The target is the flagellar basal body rod protein FlgB.

Target sequence: MFDSVTSLALESALDGLASRQRAIANNIANVNTPGYHARRVDFEAALTRSVANRDGKSAATTSTSLEPTRLDGSNVNLDTETLSNIDTVLRFQFATQAASGPFNSIRTALRSN

Starting binder: MTKAEALRILRRIQRIVRANLDNMERKQRQIGGFSEGMRRLLAEQRRQFERKIRQAFRDVREA

The two are predicted to dock like this:
């Protein structure tokens, strides 16, 4: 069975970016929720290590933001979350645009079979 | 790699991208009415990916 490191890395990145976007959207929806702490999704370092080890699979991790809280106990910064949302959607676009690589690897593997 | 294996991988990637785009659109609508710029961006991402994946399927079926 052929599993390209490139194709698994693409899947991991897409899942990580979508998870990050969900967390950001939840943070924004709770910007005025007293006591709410923003969540952060990280995956790029783990994915980089996984690709370096010729694997490609990696899982994202979710953690709680350590930014200072406001008087209501929330630490959601709407400006930060809005910019992160745009960045995440654009990174998702770059990942889907890079799909040509995995598709070429599949074509090459067909010839090699 | 056989043709059947290649098609299974392409179907898996297609499912992942479609599901994630659908989720992103849903969440964007929840957080502020889904700006026209964001709507256009996500729609363009979907169009570009669907063109690429369709060509990939054709390439495999014809190989």
């Amino acid at each position: 069975m052929f599993d390209s490191v490139t194709s698994l890395a693409l899947e991991s990145a897409l899942d990580g970016l979508a998870s990050r976007q969900r967390a950001i959207a939840n943070n924004i929806a709770n910007v005025n929720t007293p006591g709410y702490h923003a969540r952060r999704v990280d995956f790029e370092a783990a994915l980089t290590r996984s690709v370096a080890n010729r694997d490609g699979k990696s899982a994202a991790t979710t953690s709680t933001s350590l930014e200072p809280t406001r008087l209501d106990g929330s630490n959601v910064n709407l400006d930060t979350e809005t910019l992160s949302n745009i960045d995440t959607v654009l990174r998702f676009q770059f990942a889907t645009q890079a799909a040509s690589g995995p598709f070429n690897s599949i074509r090459t593997a067909l010839r090699s079979n | 790699m056989t043709k059947a294996e290649a098609l299974r991988i392409l179907r898996r990637i297609q499912r992942i991208v479609r599901a994630n785009l659908d989720n992103m659109e849903r969440k964007q609508r929840q957080i502020g009415g889904f700006s026209e710029g964001m709507r256009r961006l996500l729609a363009e991402q979907r169009r570009q990916f669907e063109r690429k994946i369709r060509q990939a399927f054709r390439d495999v079926r014809e190989a």

All structures here are models, and the effects on binding are computed estimates, untested by experiment.

The first mutant is Q45→L, in the binder's second helix, where the glutamine hydrogen-bonds to the backbone of target V89 and rests against Q93. The edit is predicted to weaken binding, so the starting design remains the reference, the best design so far. Leucine touches target F92 and Q93 but cannot make the hydrogen bond, which probably matters more than the added nonpolar contact.

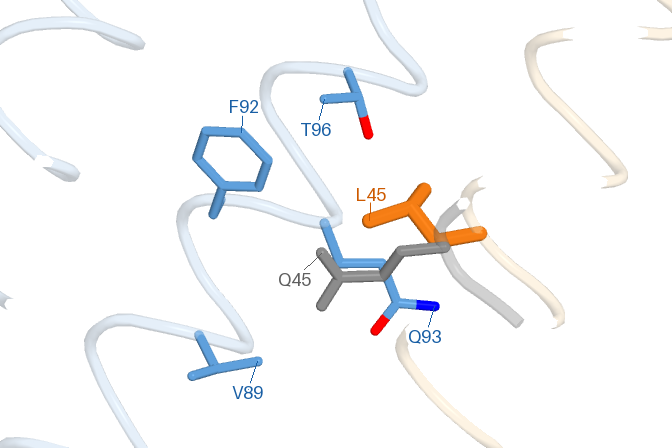
Q45→L near target V89, F92, Q93 and T96, with the old side chain gray, the new one orange and target residues blue. Dashes in these pictures mark polar contacts in a single prediction; the text counts only contacts that most of the models share.

Farther along that helix, K52→A replaces a lysine that lies against target Q97 and F103 and hydrogen-bonds to S100. Computed binding goes down sharply. The mutant has no reliable modeled pose, but a methyl group presumably cannot replace lysine's long hydrocarbon stem and polar tip.

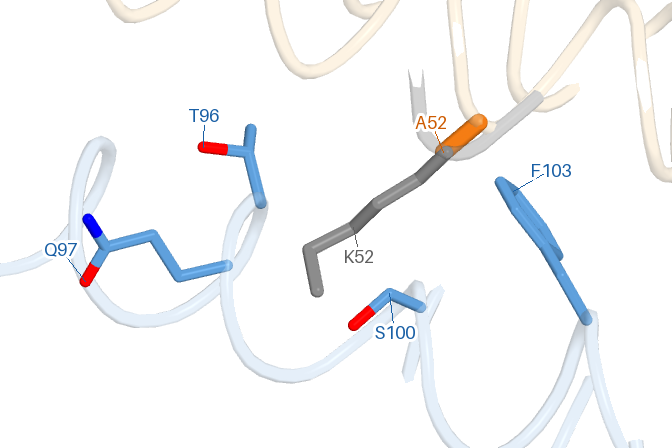
K52→A near target T96, Q97, S100 and F103.

I31→N changes the end of the binder's first helix, where isoleucine contacts target A25 and I28. Predicted binding is essentially unchanged, and the reference stays. Asparagine finds no lasting partner, suggesting that the isoleucine's contacts are dispensable in this design.

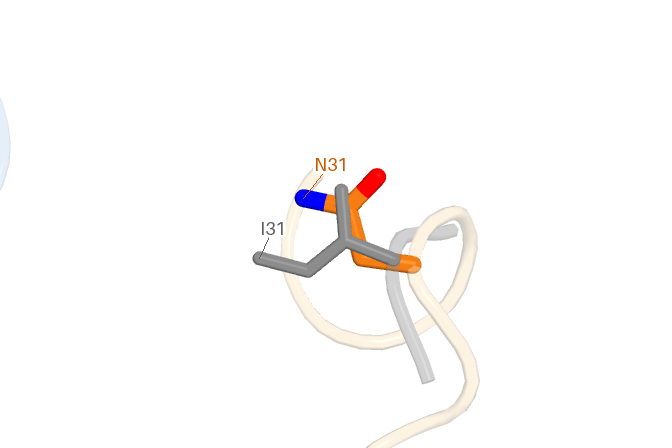
I31→N, with the old binder overlaid on the new pose and no target residue near enough to draw.

R12→K exchanges positive residues in the first helix, where arginine forms a salt bridge with target E11. This is predicted to destabilize the complex. Lysine keeps the bridge, but binder N20 loses its hydrogen bond to target D15, and binder K27 leaves target R22. Both losses also occur with I31→N, so the contacts do not explain the drop.

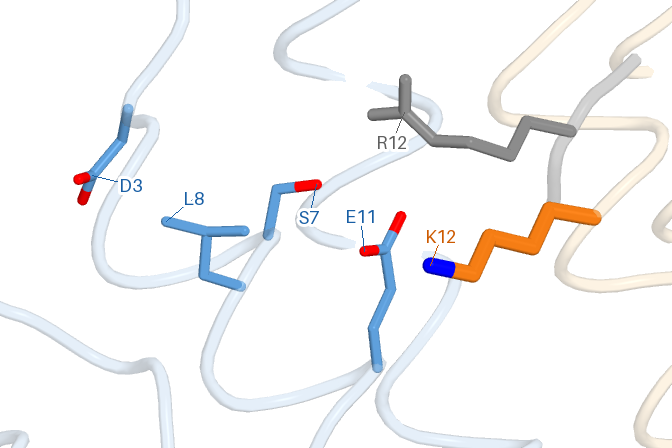
R12→K near target D3, S7, L8 and E11.

L42→D/K52→L alters a second-helix leucine that touches target V89, along with the lysine that reaches Q97, S100 and F103. Computed binding goes down, and the pose is too uncertain to interpret. Placing a charge by a valine and removing the lysine's polar tip could each be costly.

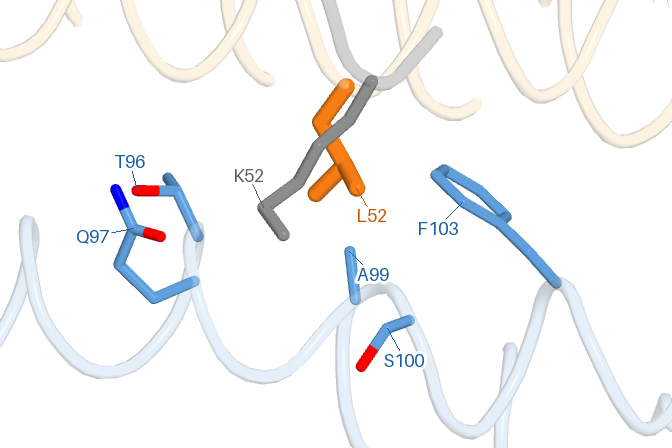
K52→L near target T96, Q97, A99, S100 and F103.

Q45→N shortens the glutamine that bonds to the target's V89 backbone and touches Q93. The edit is predicted to strengthen binding, and this mutant becomes the reference. Asparagine stays against target Q93 and hydrogen-bonds to T96. Taken with the leucine result, this suggests that the site suits a polar group, with the shorter amide better placed.

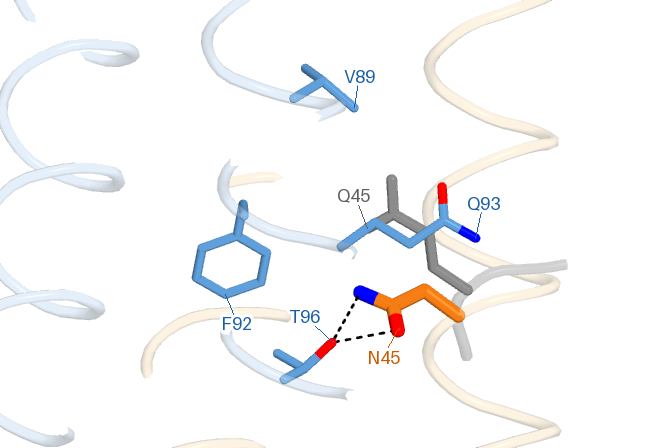
Q45→N near target V89, F92, Q93 and T96.

In the new reference, binder K52 rests on target S100 and F103 without its former hydrogen bond. K52→S is predicted to weaken binding. Serine retains only the F103 contact, so polarity alone seems insufficient without lysine's reach.

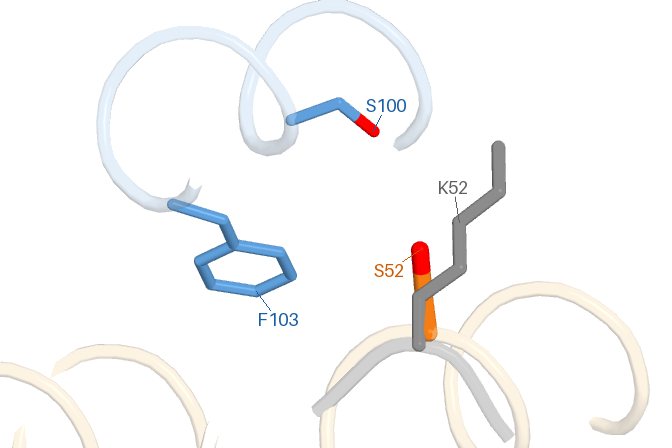
K52→S near target S100 and F103.

N20→R/K52→V changes that lysine together with a first-helix asparagine that touches target L14, A18 and F92 and hydrogen-bonds to D15. The pair is predicted to destabilize the complex. Arginine forms salt bridges with target E11 and D15 but leaves A18, while valine touches only F103. The result fits the earlier replacements of K52, though neither edit can be blamed separately.

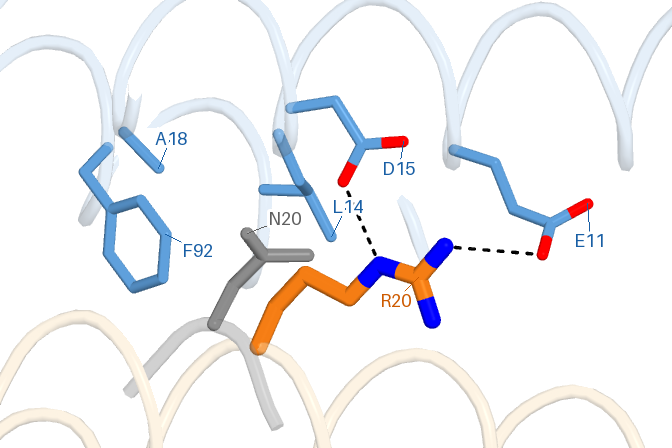
N20→R near target E11, L14, D15, A18 and F92.

A19→R lengthens a first-helix residue that has no persistent contact with the target. Computed binding goes up, and the edit joins N45 in the reference. Arginine makes a salt bridge to target D15, while binder L42 and F49 gain contacts with target F92 and T96, respectively. The likely advantage is a complementary charge added without sacrificing an existing interaction.

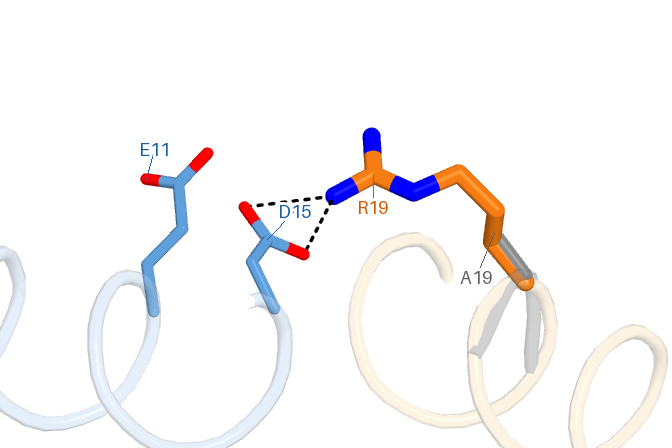
A19→R near target E11 and D15.

One helical turn back, binder I16 sits against target E11 and L14. I16→L leaves predicted binding about level, and isoleucine is retained. Leucine keeps these contacts and adds target L10, so either hydrophobic shape appears to fit.

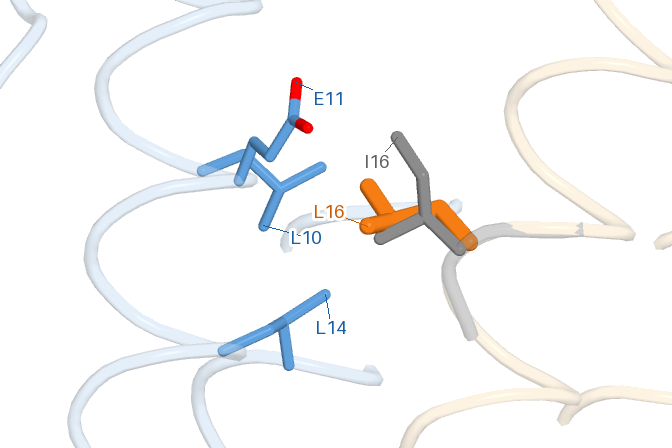
I16→L near target L10, E11 and L14.

M24→R replaces a first-helix methionine nestled among target A18, Q21, V89 and F92. The model predicts weaker binding. Arginine hydrogen-bonds to target T88, Q21 and the L17 backbone, but gives up A18 and V89, and binder R19 and N20 lose their bonds to target D15. A bulky charge probably fits this largely nonpolar pocket poorly, despite the new hydrogen bonds.

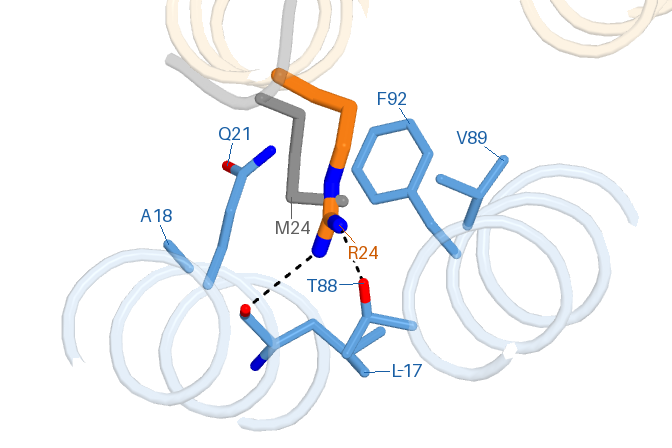
M24→R near target L17, A18, Q21, T88, V89 and F92.

Q28→P edits a first-helix glutamine that hydrogen-bonds to target N85. Computed binding goes down. Proline touches target A25 instead, binder I31 loses its contacts, and binder R26 comes close to the like-charged target R22. Since proline lacks a backbone NH, it may distort the helix as well as removing the bond to N85.

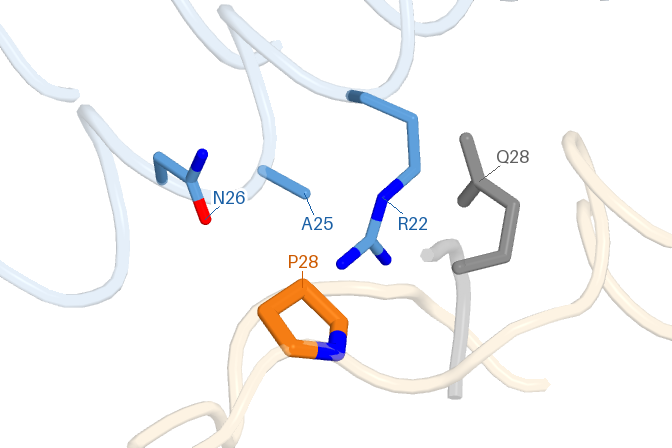
Q28→P, with the old binder overlaid on the new pose, near target R22, A25 and N26.

R19→E/L41→R changes the arginine paired with target D15 and a second-helix leucine that grazes target V89, L90 and Q93. Together they are predicted to weaken binding. Glutamate has no stable partner, the new arginine touches target L90, and binder N45 and F49 no longer rest on target T96. Reversing the charge beside an acidic patch is a plausible cause, though the edit at 41 may contribute.

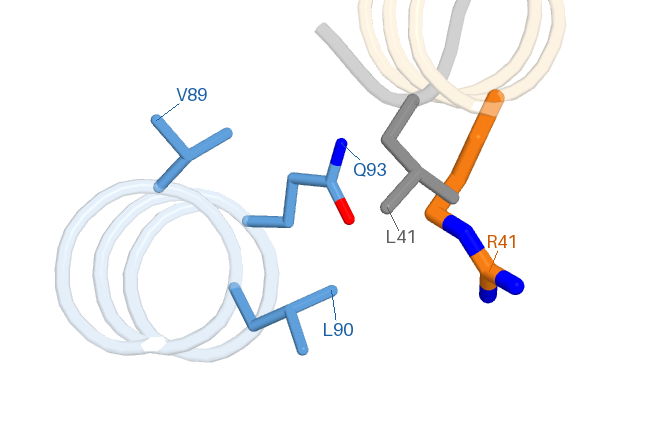
L41→R near target V89, L90 and Q93.

I31→Q revisits the binder isoleucine on target A25 and I28. This mutant is predicted to destabilize the complex greatly. Glutamine touches target A25 and bonds to its backbone, but loses I28. Asparagine lost both contacts at no evident cost in an earlier reference, so the contacts do not account for so large a drop.

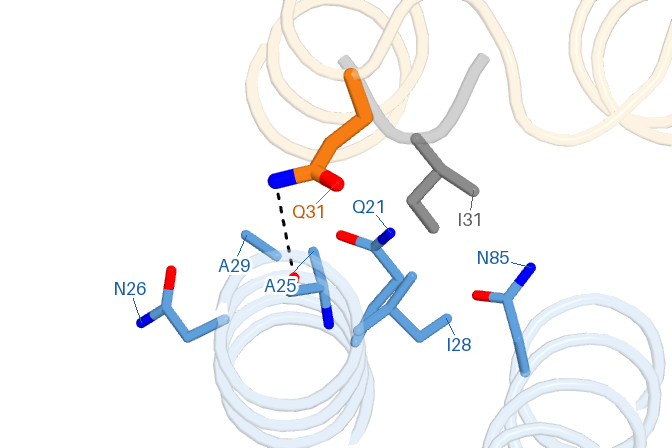
I31→Q near target Q21, A25, N26, I28, A29 and N85.

At the binder's C-terminus, A63→V enlarges a residue touching target L110. Computed binding holds steady, and alanine stays. Valine meets the same leucine, so extra bulk here seems to add little.

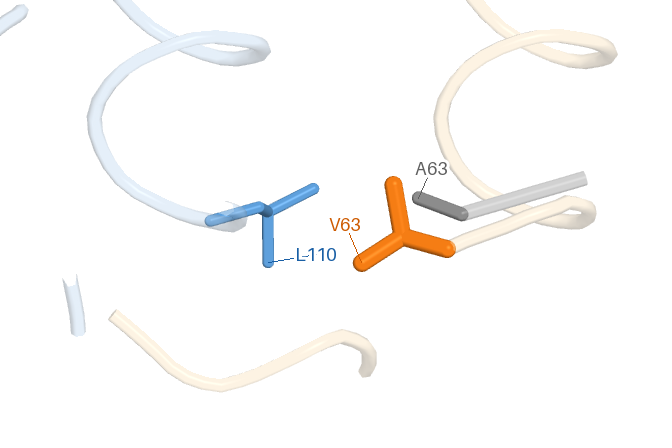
A63→V near target L110.

K27→G/M38→E replaces a first-helix lysine lying on target R22 and A25 and a second-helix methionine lying on target I86 and V89. The pair is predicted to strengthen binding substantially and becomes part of the reference. Glycine makes a backbone hydrogen bond to target Q21, glutamate keeps the methionine's contacts, and binder Q28 and Q30 settle against target Q21 and A25, respectively. Removing the lysine may relieve repulsion from target R22 and let the helix approach more closely, but neither edit is tested alone.

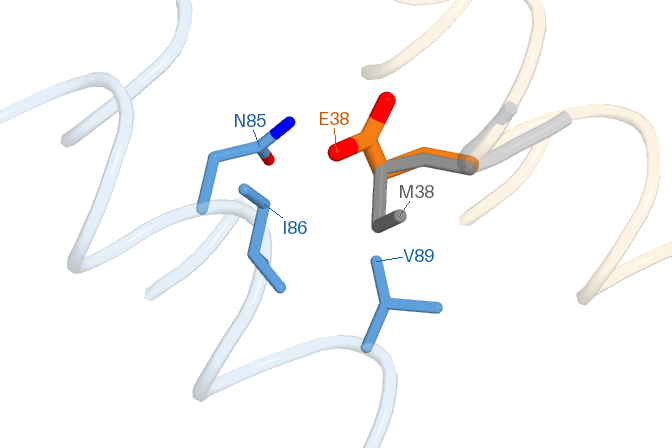
M38→E near target N85, I86 and V89.

N23→V changes a first-helix asparagine that only brushes target A18 and Q21. There is no appreciable change in predicted binding, and the reference stands. Valine rests on target A18, while binder G27 loses its bond to target Q21 and binder Q28 no longer lies against it. The gains and losses may cancel.

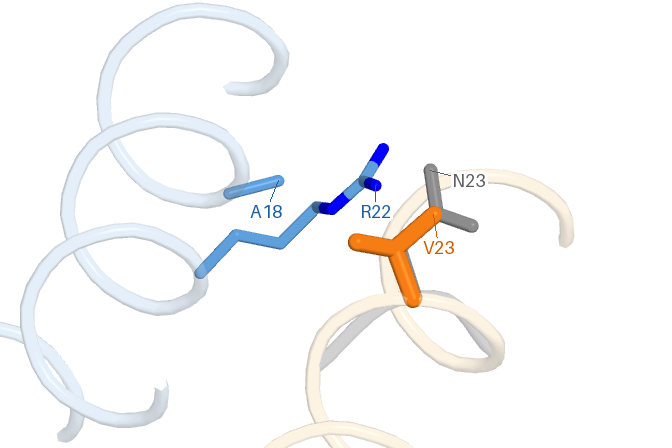
N23→V near target A18 and R22.

G27→T/A63→I enlarges the glycine bonded to target Q21 and the terminal alanine on target L110. Computed binding stays about the same, so neither edit is kept. Threonine touches target Q21 and R22, isoleucine reaches L110 and R111, and binder Q28 gains a hydrogen bond to target Q21. Unless the edits offset each other, position 27 does not strictly need glycine.

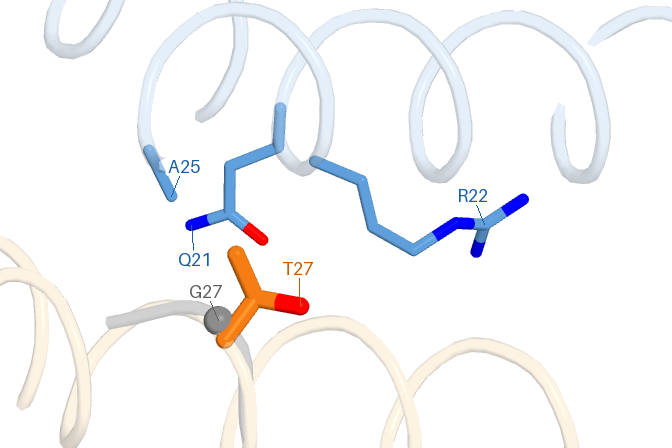
G27→T near target Q21, R22 and A25.

The best design overall carries A19→R/K27→G/M38→E/Q45→N. It has a confidently modeled interface and is predicted to bind far more strongly than the starting binder.

Final binder: MTKAEALRILRRIQRIVRRNLDNMERGQRQIGGFSEGERRLLAENRRQFERKIRQAFRDVREA

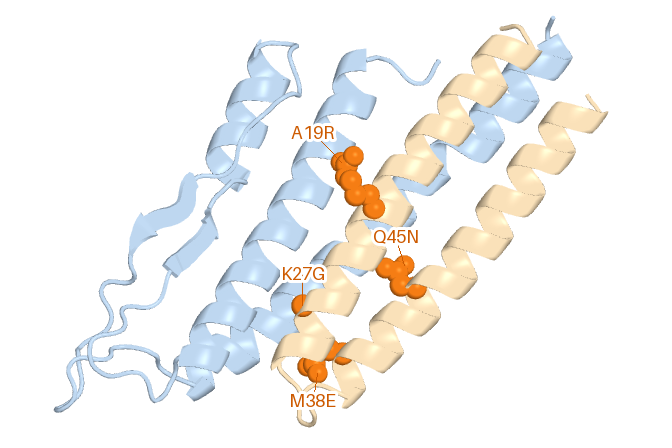
The final complex, with the target pale blue, the binder pale orange and the side chains that differ from the start as orange spheres.

The predictions favor a binder that covers this target's nonpolar helical surfaces and places polar groups along their edges. Binder L21, M24 and L42 cover target F92, with the latter two also on V89. Binder L10, I13 and I53 meet target F103, and A6 and V60 meet L110, although these five positions are not varied here. The acidic target E11 and D15 suit arginine at binder positions 12 and 19, with asparagine at 20. The models also favor a short amide at 45 for target T96, glutamine at 28 for target N85, and a long lysine at 52 beside target F103. A small, uncharged residue at 27 is favored in combination with glutamate at 38, while positions 16, 23 and 63 tolerate the hydrophobic replacements tried.

The predictions argue against shortening K52, or placing arginine at 24, proline at 28, glutamine at 31 or leucine at 45. A negative charge at 19 is also suspect, though it is tested only alongside another edit.